# Varying a nanobody against a BolA family regulator

The target is a bacterial BolA family transcriptional regulator.

Target sequence: MNLDNKIKSRLSKVMDIDYLSINNDTDKHVNHKNYDGGGHIELEIVSSAFEGLSILDQHKLVYKALEGMIKKEIHALAIKTTSTSDWKKE

Starting nanobody, numbered sequentially rather than by an antibody scheme: QLQLVESGGGLVQAGGSLRLSCTASGSTYLMGWFRQGPGKEREFVAYIASDRGRTYYADSVKGRFTISRDNAKNTLYLQMNSLKSEDTAVYYCAAPEVRKGNLIKVWGKGTRVTVSS

Computed backbone of the complex, before any changes:
Amino acid sequence: MNLDNKIKSRLSKVMDIDYLSINNDTDKHVNHKNYDGGGHIELEIVSSAFEGLSILDQHKLVYKALEGMIKKEIHALAIKTTSTSDWKKE
Amino acid sequence: QLQLVESGGGLVQAGGSLRLSCTASGSTYLMGWFRQGPGKEREFVAYIASDRGRTYYADSVKGRFTISRDNAKNTLYLQMNSLKSEDTAVYYCAAPEVRKGNLIKVWGKGTRVTVSS
Repeated sequence: MNLDNKIKSRLSKVMDIDYLSINNDTDKHVNHKNYDGGGHIELEIVSSAFEGLSILDQHKLVYKALEGMIKKEIHALAIKTTSTSDWKKE
Repeated sequence: QLQLVESGGGLVQAGGSLRLSCTASGSTYLMGWFRQGPGKEREFVAYIASDRGRTYYADSVKGRFTISRDNAKNTLYLQMNSLKSEDTAVYYCAAPEVRKGNLIKVWGKGTRVTVSS
């Protein structure tokens, strides 16, 4: 299972995903490097699971879903979260 | 970049039906419909999530409108049944696009629907 599919699978266990963008922003010089082997991942997520949560708690939900991948397959993680209600606004 | 083109609007009598289409210029994920009635602000109508099967509707259209998507054609549909005069509006297609690390909403030009009594 590639990294993107694994991330999506983990997130789907704890939230309905309305939109997910996964960007691997790993430096071009770090192709397949074994000793720092993980990716620099940027996520943008729209989900109803974020309703009523502070930004901090929204991010905590994402980190909890990816538990065990942090500091392994994912070396750096940037997250932008949007609730379903916020997306429905202009 | 991403472009959205709506079609299918027109004049229809109350109780009638109409099907709107929105063709996207490339693959896109989450797509939806908004509308702006005379003298009103643009309001949410329906959207379909990236993962198949999940749809959302405004309360005012539940049970009457059905959103669907043909991924092979990059086309979003809105089947509108049991139309009311209150449904008169310009209908806009919308989809997300990430630009400079920000999620923006891209809009079509709109298609006009007029429901006469």

All structures and binding changes here are computed predictions, not lab measurements.

## Y29N

Is Y29N predicted to strengthen or weaken binding? It is predicted to strengthen it. The binder's Tyr29 rests against Tyr19 on a target strand, whereas asparagine only grazes Tyr19 and its neighbor Leu20. Binder Tyr47 also stops leaning on target Asp18, so the contacts do not explain the gain. This design becomes the template, the best so far and the base for further mutations.

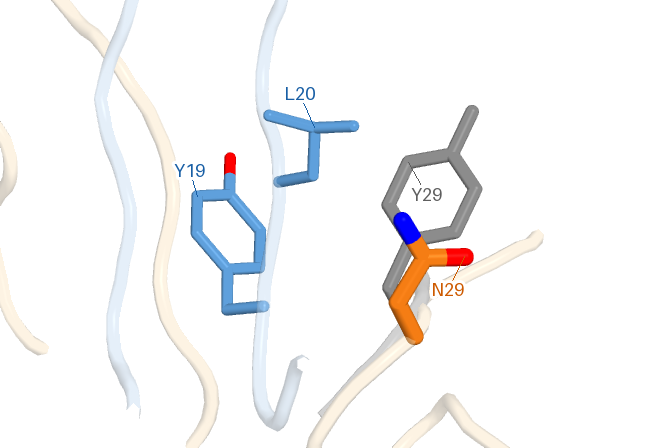
Y29N near target Tyr19 and Leu20, with the old side chain gray, the new one orange and target residues blue. The close-ups each come from a single predicted structure, whose polar contacts are dashed; the text counts only contacts that most of the models share.

## R52T

Does R52T help or harm predicted binding? Neither, really, so the template stays. Binder Arg52 forms a salt bridge with Asp16 in a target loop, while threonine just brushes the adjacent Ile17. A new salt bridge between binder Asp51 and target Lys8 may offset the loss.

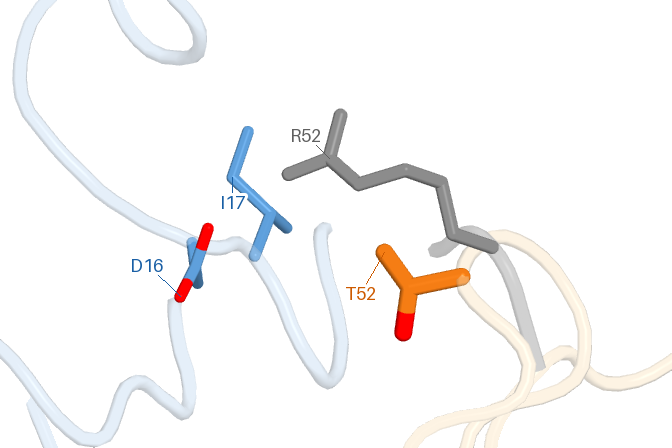
R52T beside target Asp16 and Ile17.

## P96W

True or false: P96W is predicted to bind less tightly than the template? True, by a wide margin. Binder Pro96 nestles against the target's aromatic Tyr19 and Trp87. With tryptophan there, no reliable binding arrangement emerges. Its double ring is probably too large for a space that suits compact proline.

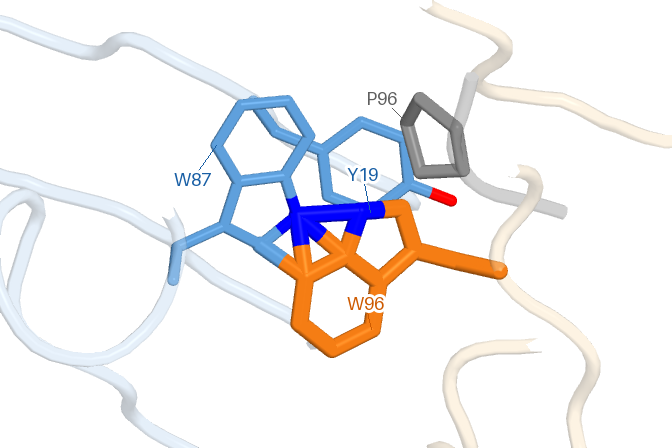
P96W with target Tyr19 and Trp87.

## L30Y

Should we expect stronger or weaker binding from L30Y? Much weaker. Binder Leu30 also lies against target Tyr19 and Trp87, and the tyrosine variant cannot be placed on the target with confidence. A rigid ring with a polar tip may fit poorly where leucine sits.

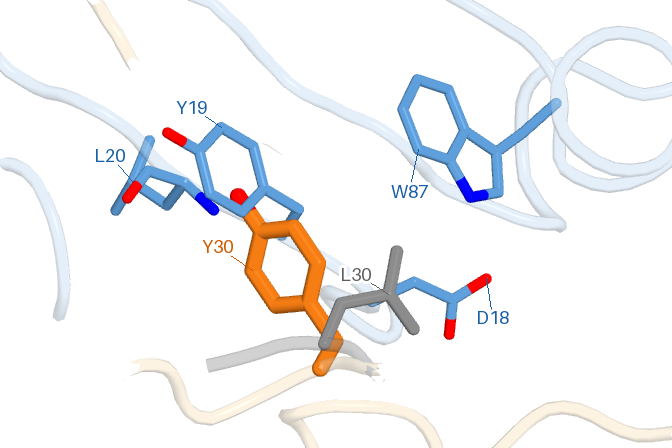
L30Y laid onto the template's pose, with target Asp18, Tyr19, Leu20 and Trp87.

## G101S

Is G101S a help or a hindrance to predicted binding? Neither, and it is not kept. The backbone of binder Gly101 hydrogen-bonds to target Lys80. Serine preserves that bond and adds one to target Glu42, while binder Tyr47 regains contact with target Asp18. A new hydrogen bond can be worth little, perhaps because its partners must give up bonds to water.

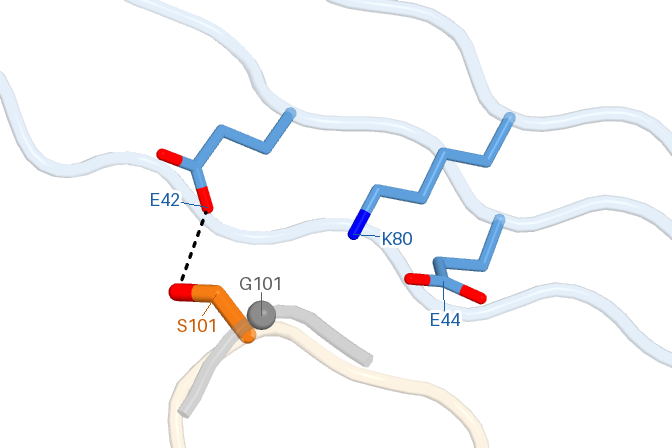
G101S near target Glu42, Glu44 and Lys80.

## A49R

Is it true that A49R loosens the modelled binding? Yes, greatly. The binder's small Ala49 sits against target Asp18. Arginine might seem a natural partner for that acid, but the variant has no dependable pose, suggesting too little room for a long side chain.

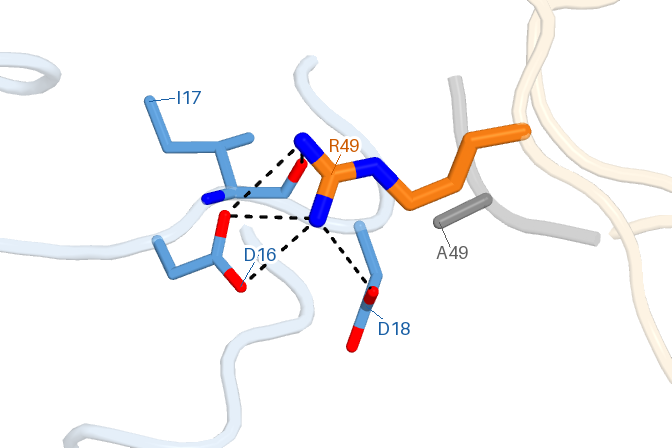
A49R alongside target Asp16, Ile17 and Asp18.

## R52G

Does R52G raise or lower predicted affinity? It lowers it. The mutation removes binder Arg52's salt bridge to target Asp16 and leaves the pose uncertain. Threonine gives up the same bridge without penalty, so the likelier problem is that glycine makes this binder loop too flexible.

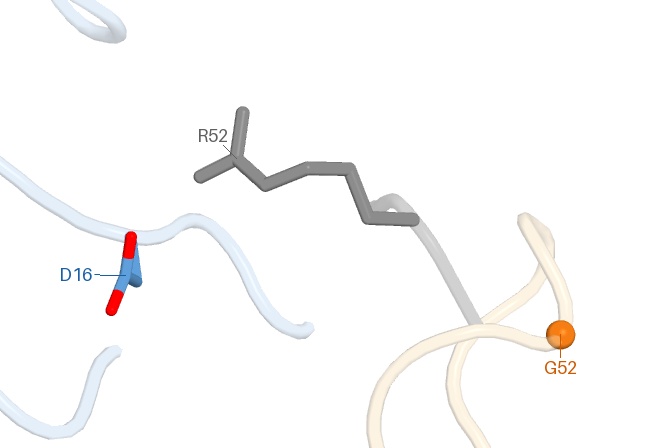
R52G laid onto the template's pose, next to target Asp16.

## Y56E

Is Y56E expected to help or harm binding? It helps, and joins Y29N in the template. Binder Tyr56 hydrogen-bonds to target Asp18 and touches Thr84 and Lys88 in a helical stretch of the target. Glutamate keeps only Lys88 as a partner, but now forms a salt bridge with it.

Elsewhere, binder Phe34 gains contact with target Trp87 as binder Tyr47 and Leu103 lose it. The charge pairing plausibly drives the gain, though this reshuffling may contribute.

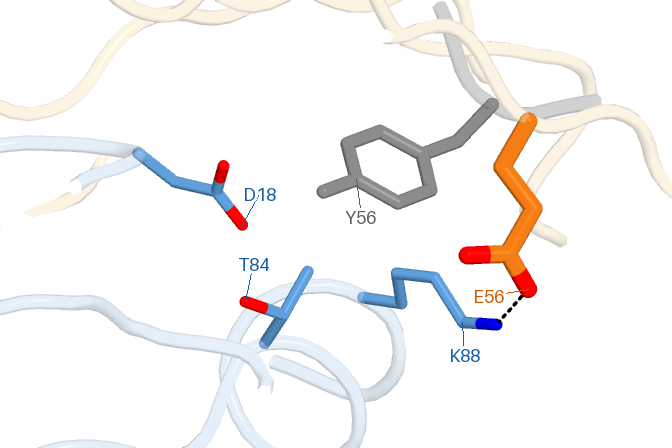
Y56E with target Asp18, Thr84 and Lys88.

## L30T

True or false: L30T is computed to bind less tightly than the new template? True, far less tightly. Binder Leu30 here spans target Asp18, Tyr19, Val46 and Trp87, a largely hydrophobic patch. Threonine yields no trustworthy pose, probably being too short and polar to cover it.

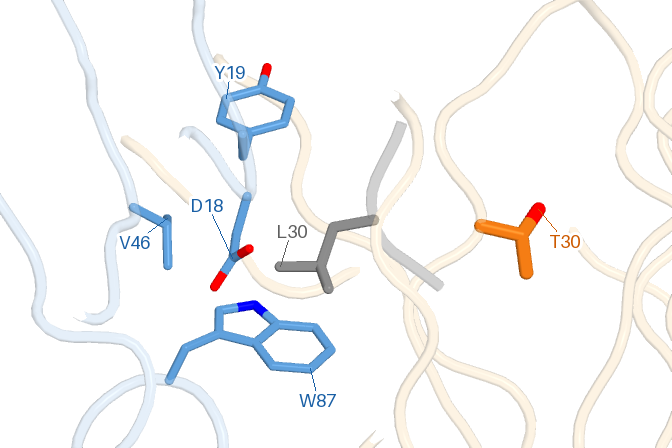
L30T laid onto the template's pose, with target Asp18, Tyr19, Val46 and Trp87.

## P96L

Will P96L strengthen or weaken predicted binding? It weakens it sharply. Leucine is nonpolar like binder Pro96, yet the fit against target Tyr19 and Trp87 gives way to an uncertain pose. Proline's shape, or its restraint on the backbone, seems to matter beyond hydrophobicity.

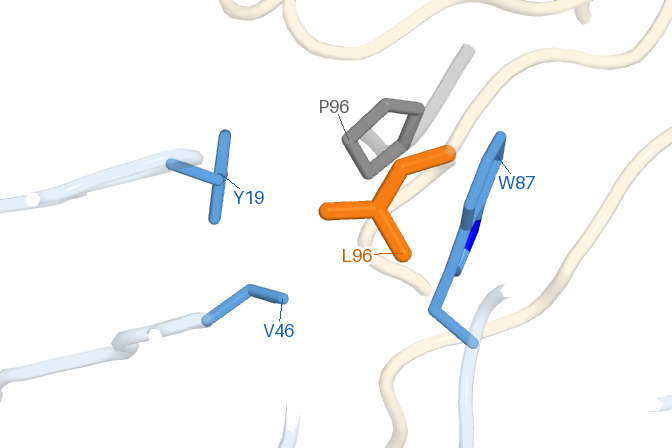
P96L near target Tyr19, Val46 and Trp87.

## L30G

Does L30G help or hurt in the prediction? It hurts badly. Glycine removes the binder side chain that reaches target Asp18, Tyr19, Val46 and Trp87, and no convincing complex results. Presumably nothing fills the space that leucine leaves.

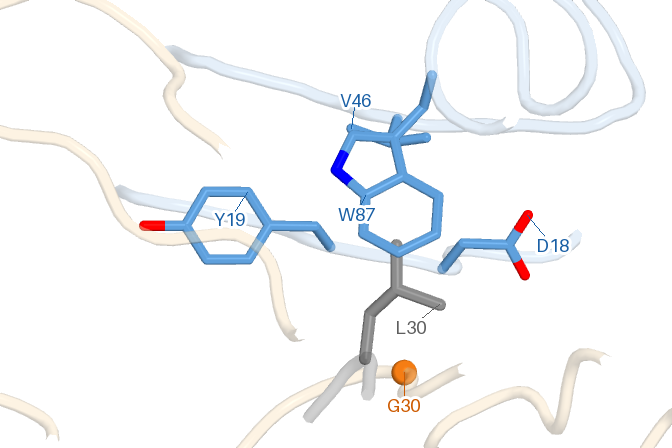
L30G amid target Asp18, Tyr19, Val46 and Trp87.

## Y47N

Is Y47N predicted to hold the target less tightly than the template does? Yes, it is. The ring of binder Tyr47 lies against target Thr84 and Lys88, while asparagine hardly reaches them or Trp87. Binder Phe34 also loses its contact with target Trp87. This helical surface appears to need a broader side chain.

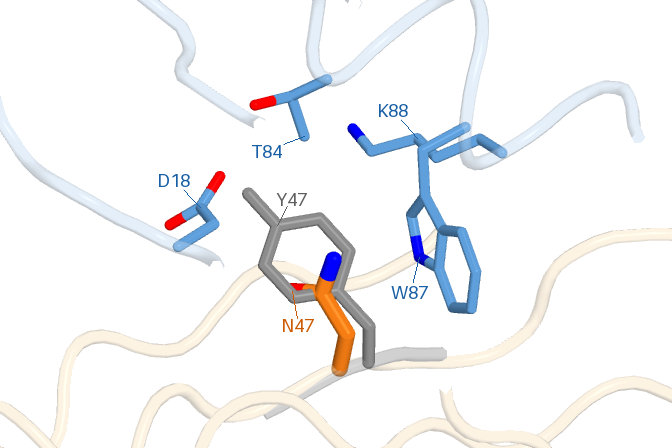
Y47N with target Asp18, Thr84, Trp87 and Lys88.

## L30V

Is modelled binding stronger or weaker with L30V? Far weaker. Valine keeps binder position 30 hydrophobic, but the nanobody again has no reliable placement. Taken with tyrosine, threonine and glycine, this suggests that the patch around target Tyr19 and Trp87 needs leucine's particular length and shape.

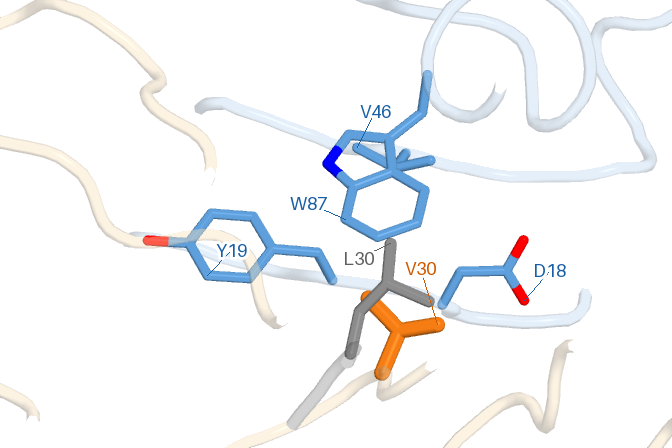
L30V beside target Asp18, Tyr19, Val46 and Trp87.

## S50G

Does S50G help or harm computed binding? It helps a great deal and enters the template. Binder Ser50 has no consistent target contact by this stage, and glycine only skims target Ile17 and Asp18.

The new contacts appear elsewhere. Binder Asn29 hydrogen-bonds to the backbone of target Ile17, and binder Val98 and Leu103 meet target Ser21 and Thr82, respectively. Removing the side chain may let the whole nanobody settle more snugly.

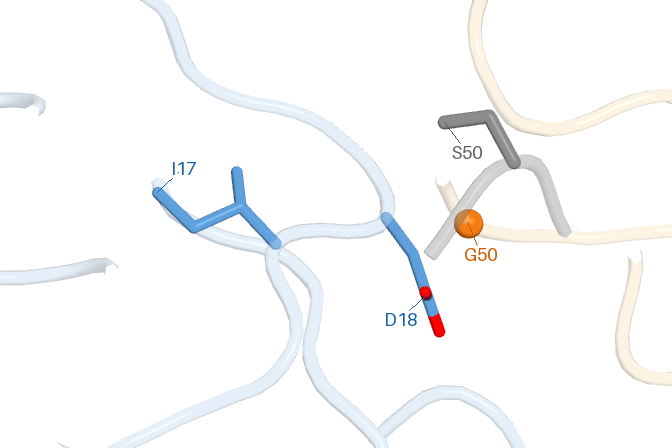
S50G near target Ile17 and Asp18, with the old binder laid onto the new pose.

## R54D

True or false: R54D reduces predicted affinity relative to this template? True. Binder Arg54 makes salt bridges with target Asp16 and Asp18 and a hydrogen bond with target Ser48. Aspartate instead puts a negative charge near Asp16, likely turning attraction into repulsion. Binder Leu103 also loses touch with target Thr82.

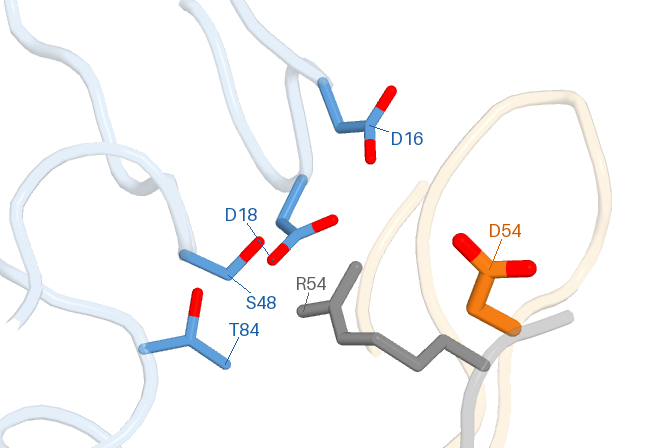
R54D with target Asp16, Asp18, Ser48 and Thr84.

## R54H

Is R54H predicted to strengthen or weaken binding? Neither; it stays about level, and the template keeps Arg54. Histidine trades arginine's contacts for a hydrogen bond to target Asp18. Binder Ala94 gains contact with target Trp87, while binder Leu103 leaves target Thr82. The salt bridges seem replaceable, provided the new residue is compatible with the nearby acids.

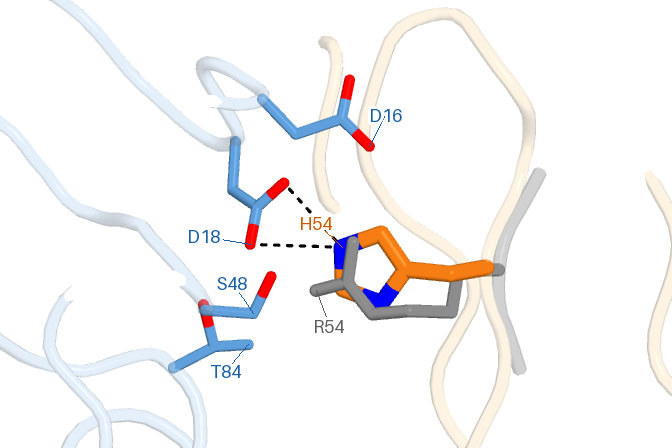
R54H near target Asp16, Asp18, Ser48 and Thr84.

## G50L

Does G50L aid or harm expected binding? It harms it severely. Like binder Gly50, leucine scarcely touches the target, brushing only Asp18. Binder Asn29 and Leu30 gain some packing, but binder Asn29 and Val98 lose their hydrogen bonds to target Ile17 and Tyr19, and Val98 leaves target Ser21. Bulk here probably shifts the nanobody out of the seating that glycine allows.

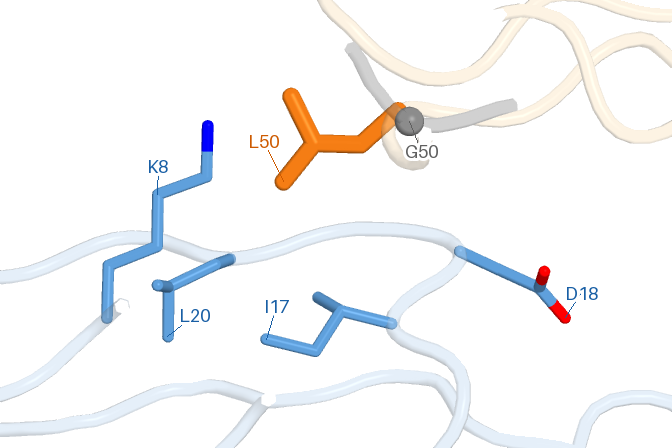
G50L with target Lys8, Ile17, Asp18 and Leu20, the old binder laid onto the new pose.

## P96D

Is it true that P96D is modelled to bind less tightly than the template? Yes, far less. Aspartate keeps binder Pro96's contacts with target Tyr19 and Trp87 and even hydrogen-bonds to the latter. Despite other added contacts, binder Asn29 and Val98 lose their hydrogen bonds, and binder Arg54 loses its bridge to target Asp16. Burying a charge against aromatic rings is probably costly, as is giving up proline's rigidity.

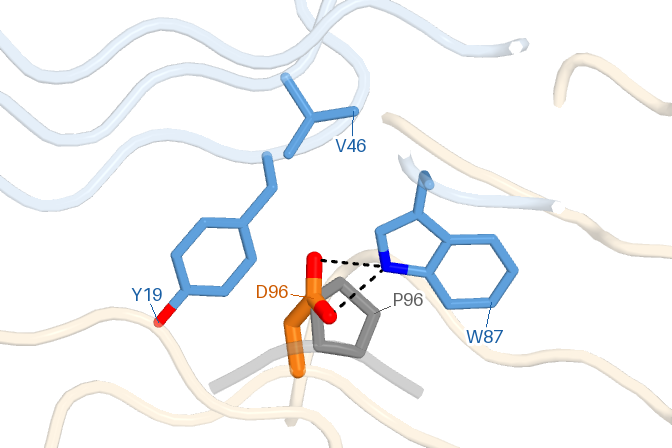
P96D beside target Tyr19, Val46 and Trp87.

## Y29N/S50G/Y56E

The best design overall carries Y29N/S50G/Y56E and is predicted to bind far better than the starting nanobody, with a confidently modelled interface.

Final sequence: QLQLVESGGGLVQAGGSLRLSCTASGSTNLMGWFRQGPGKEREFVAYIAGDRGRTEYADSVKGRFTISRDNAKNTLYLQMNSLKSEDTAVYYCAAPEVRKGNLIKVWGKGTRVTVSS

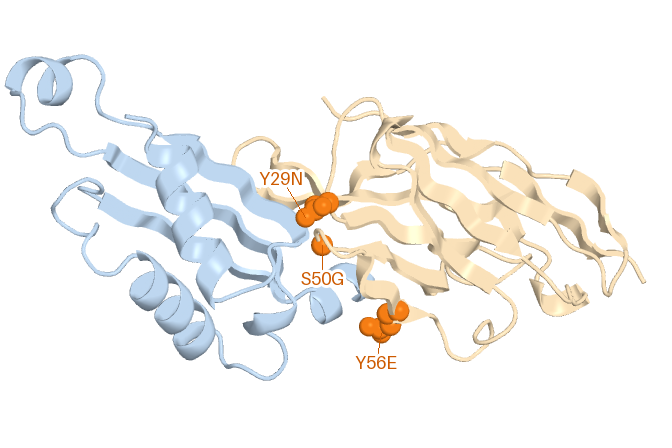
The whole final complex, with the target pale blue, the binder pale orange and the side chains changed by Y29N/S50G/Y56E as orange spheres.

## What this target wants from a binder

The predictions favor a closely fitted nonpolar center against target Tyr19 and Trp87. Binder Leu30 and Pro96 supply it, and every replacement tried at either position is far worse, even a hydrophobic one. Binder Phe34, Val98, Leu103 and Lys105 add contacts around this center, though they are not varied here.

Along the target's helical stretch, the favored binder residues are a broad aromatic at 47 and a glutamate at 56 to pair with target Lys88. Near the target's acidic Asp16 and Asp18, binder position 54 does best with a positive charge or a hydrogen-bond donor. Small residues suit the close approach to target Ile17 and Asp18: alanine at binder position 49, glycine at 50, and asparagine at 29 to bond with the target backbone.

The predictions argue against bulk at binder positions 49 and 50, aspartate at 54, glycine at 52, and reshaping 30 or 96. They favor a good fit across the whole interface over an extra hydrogen bond at the mutated residue.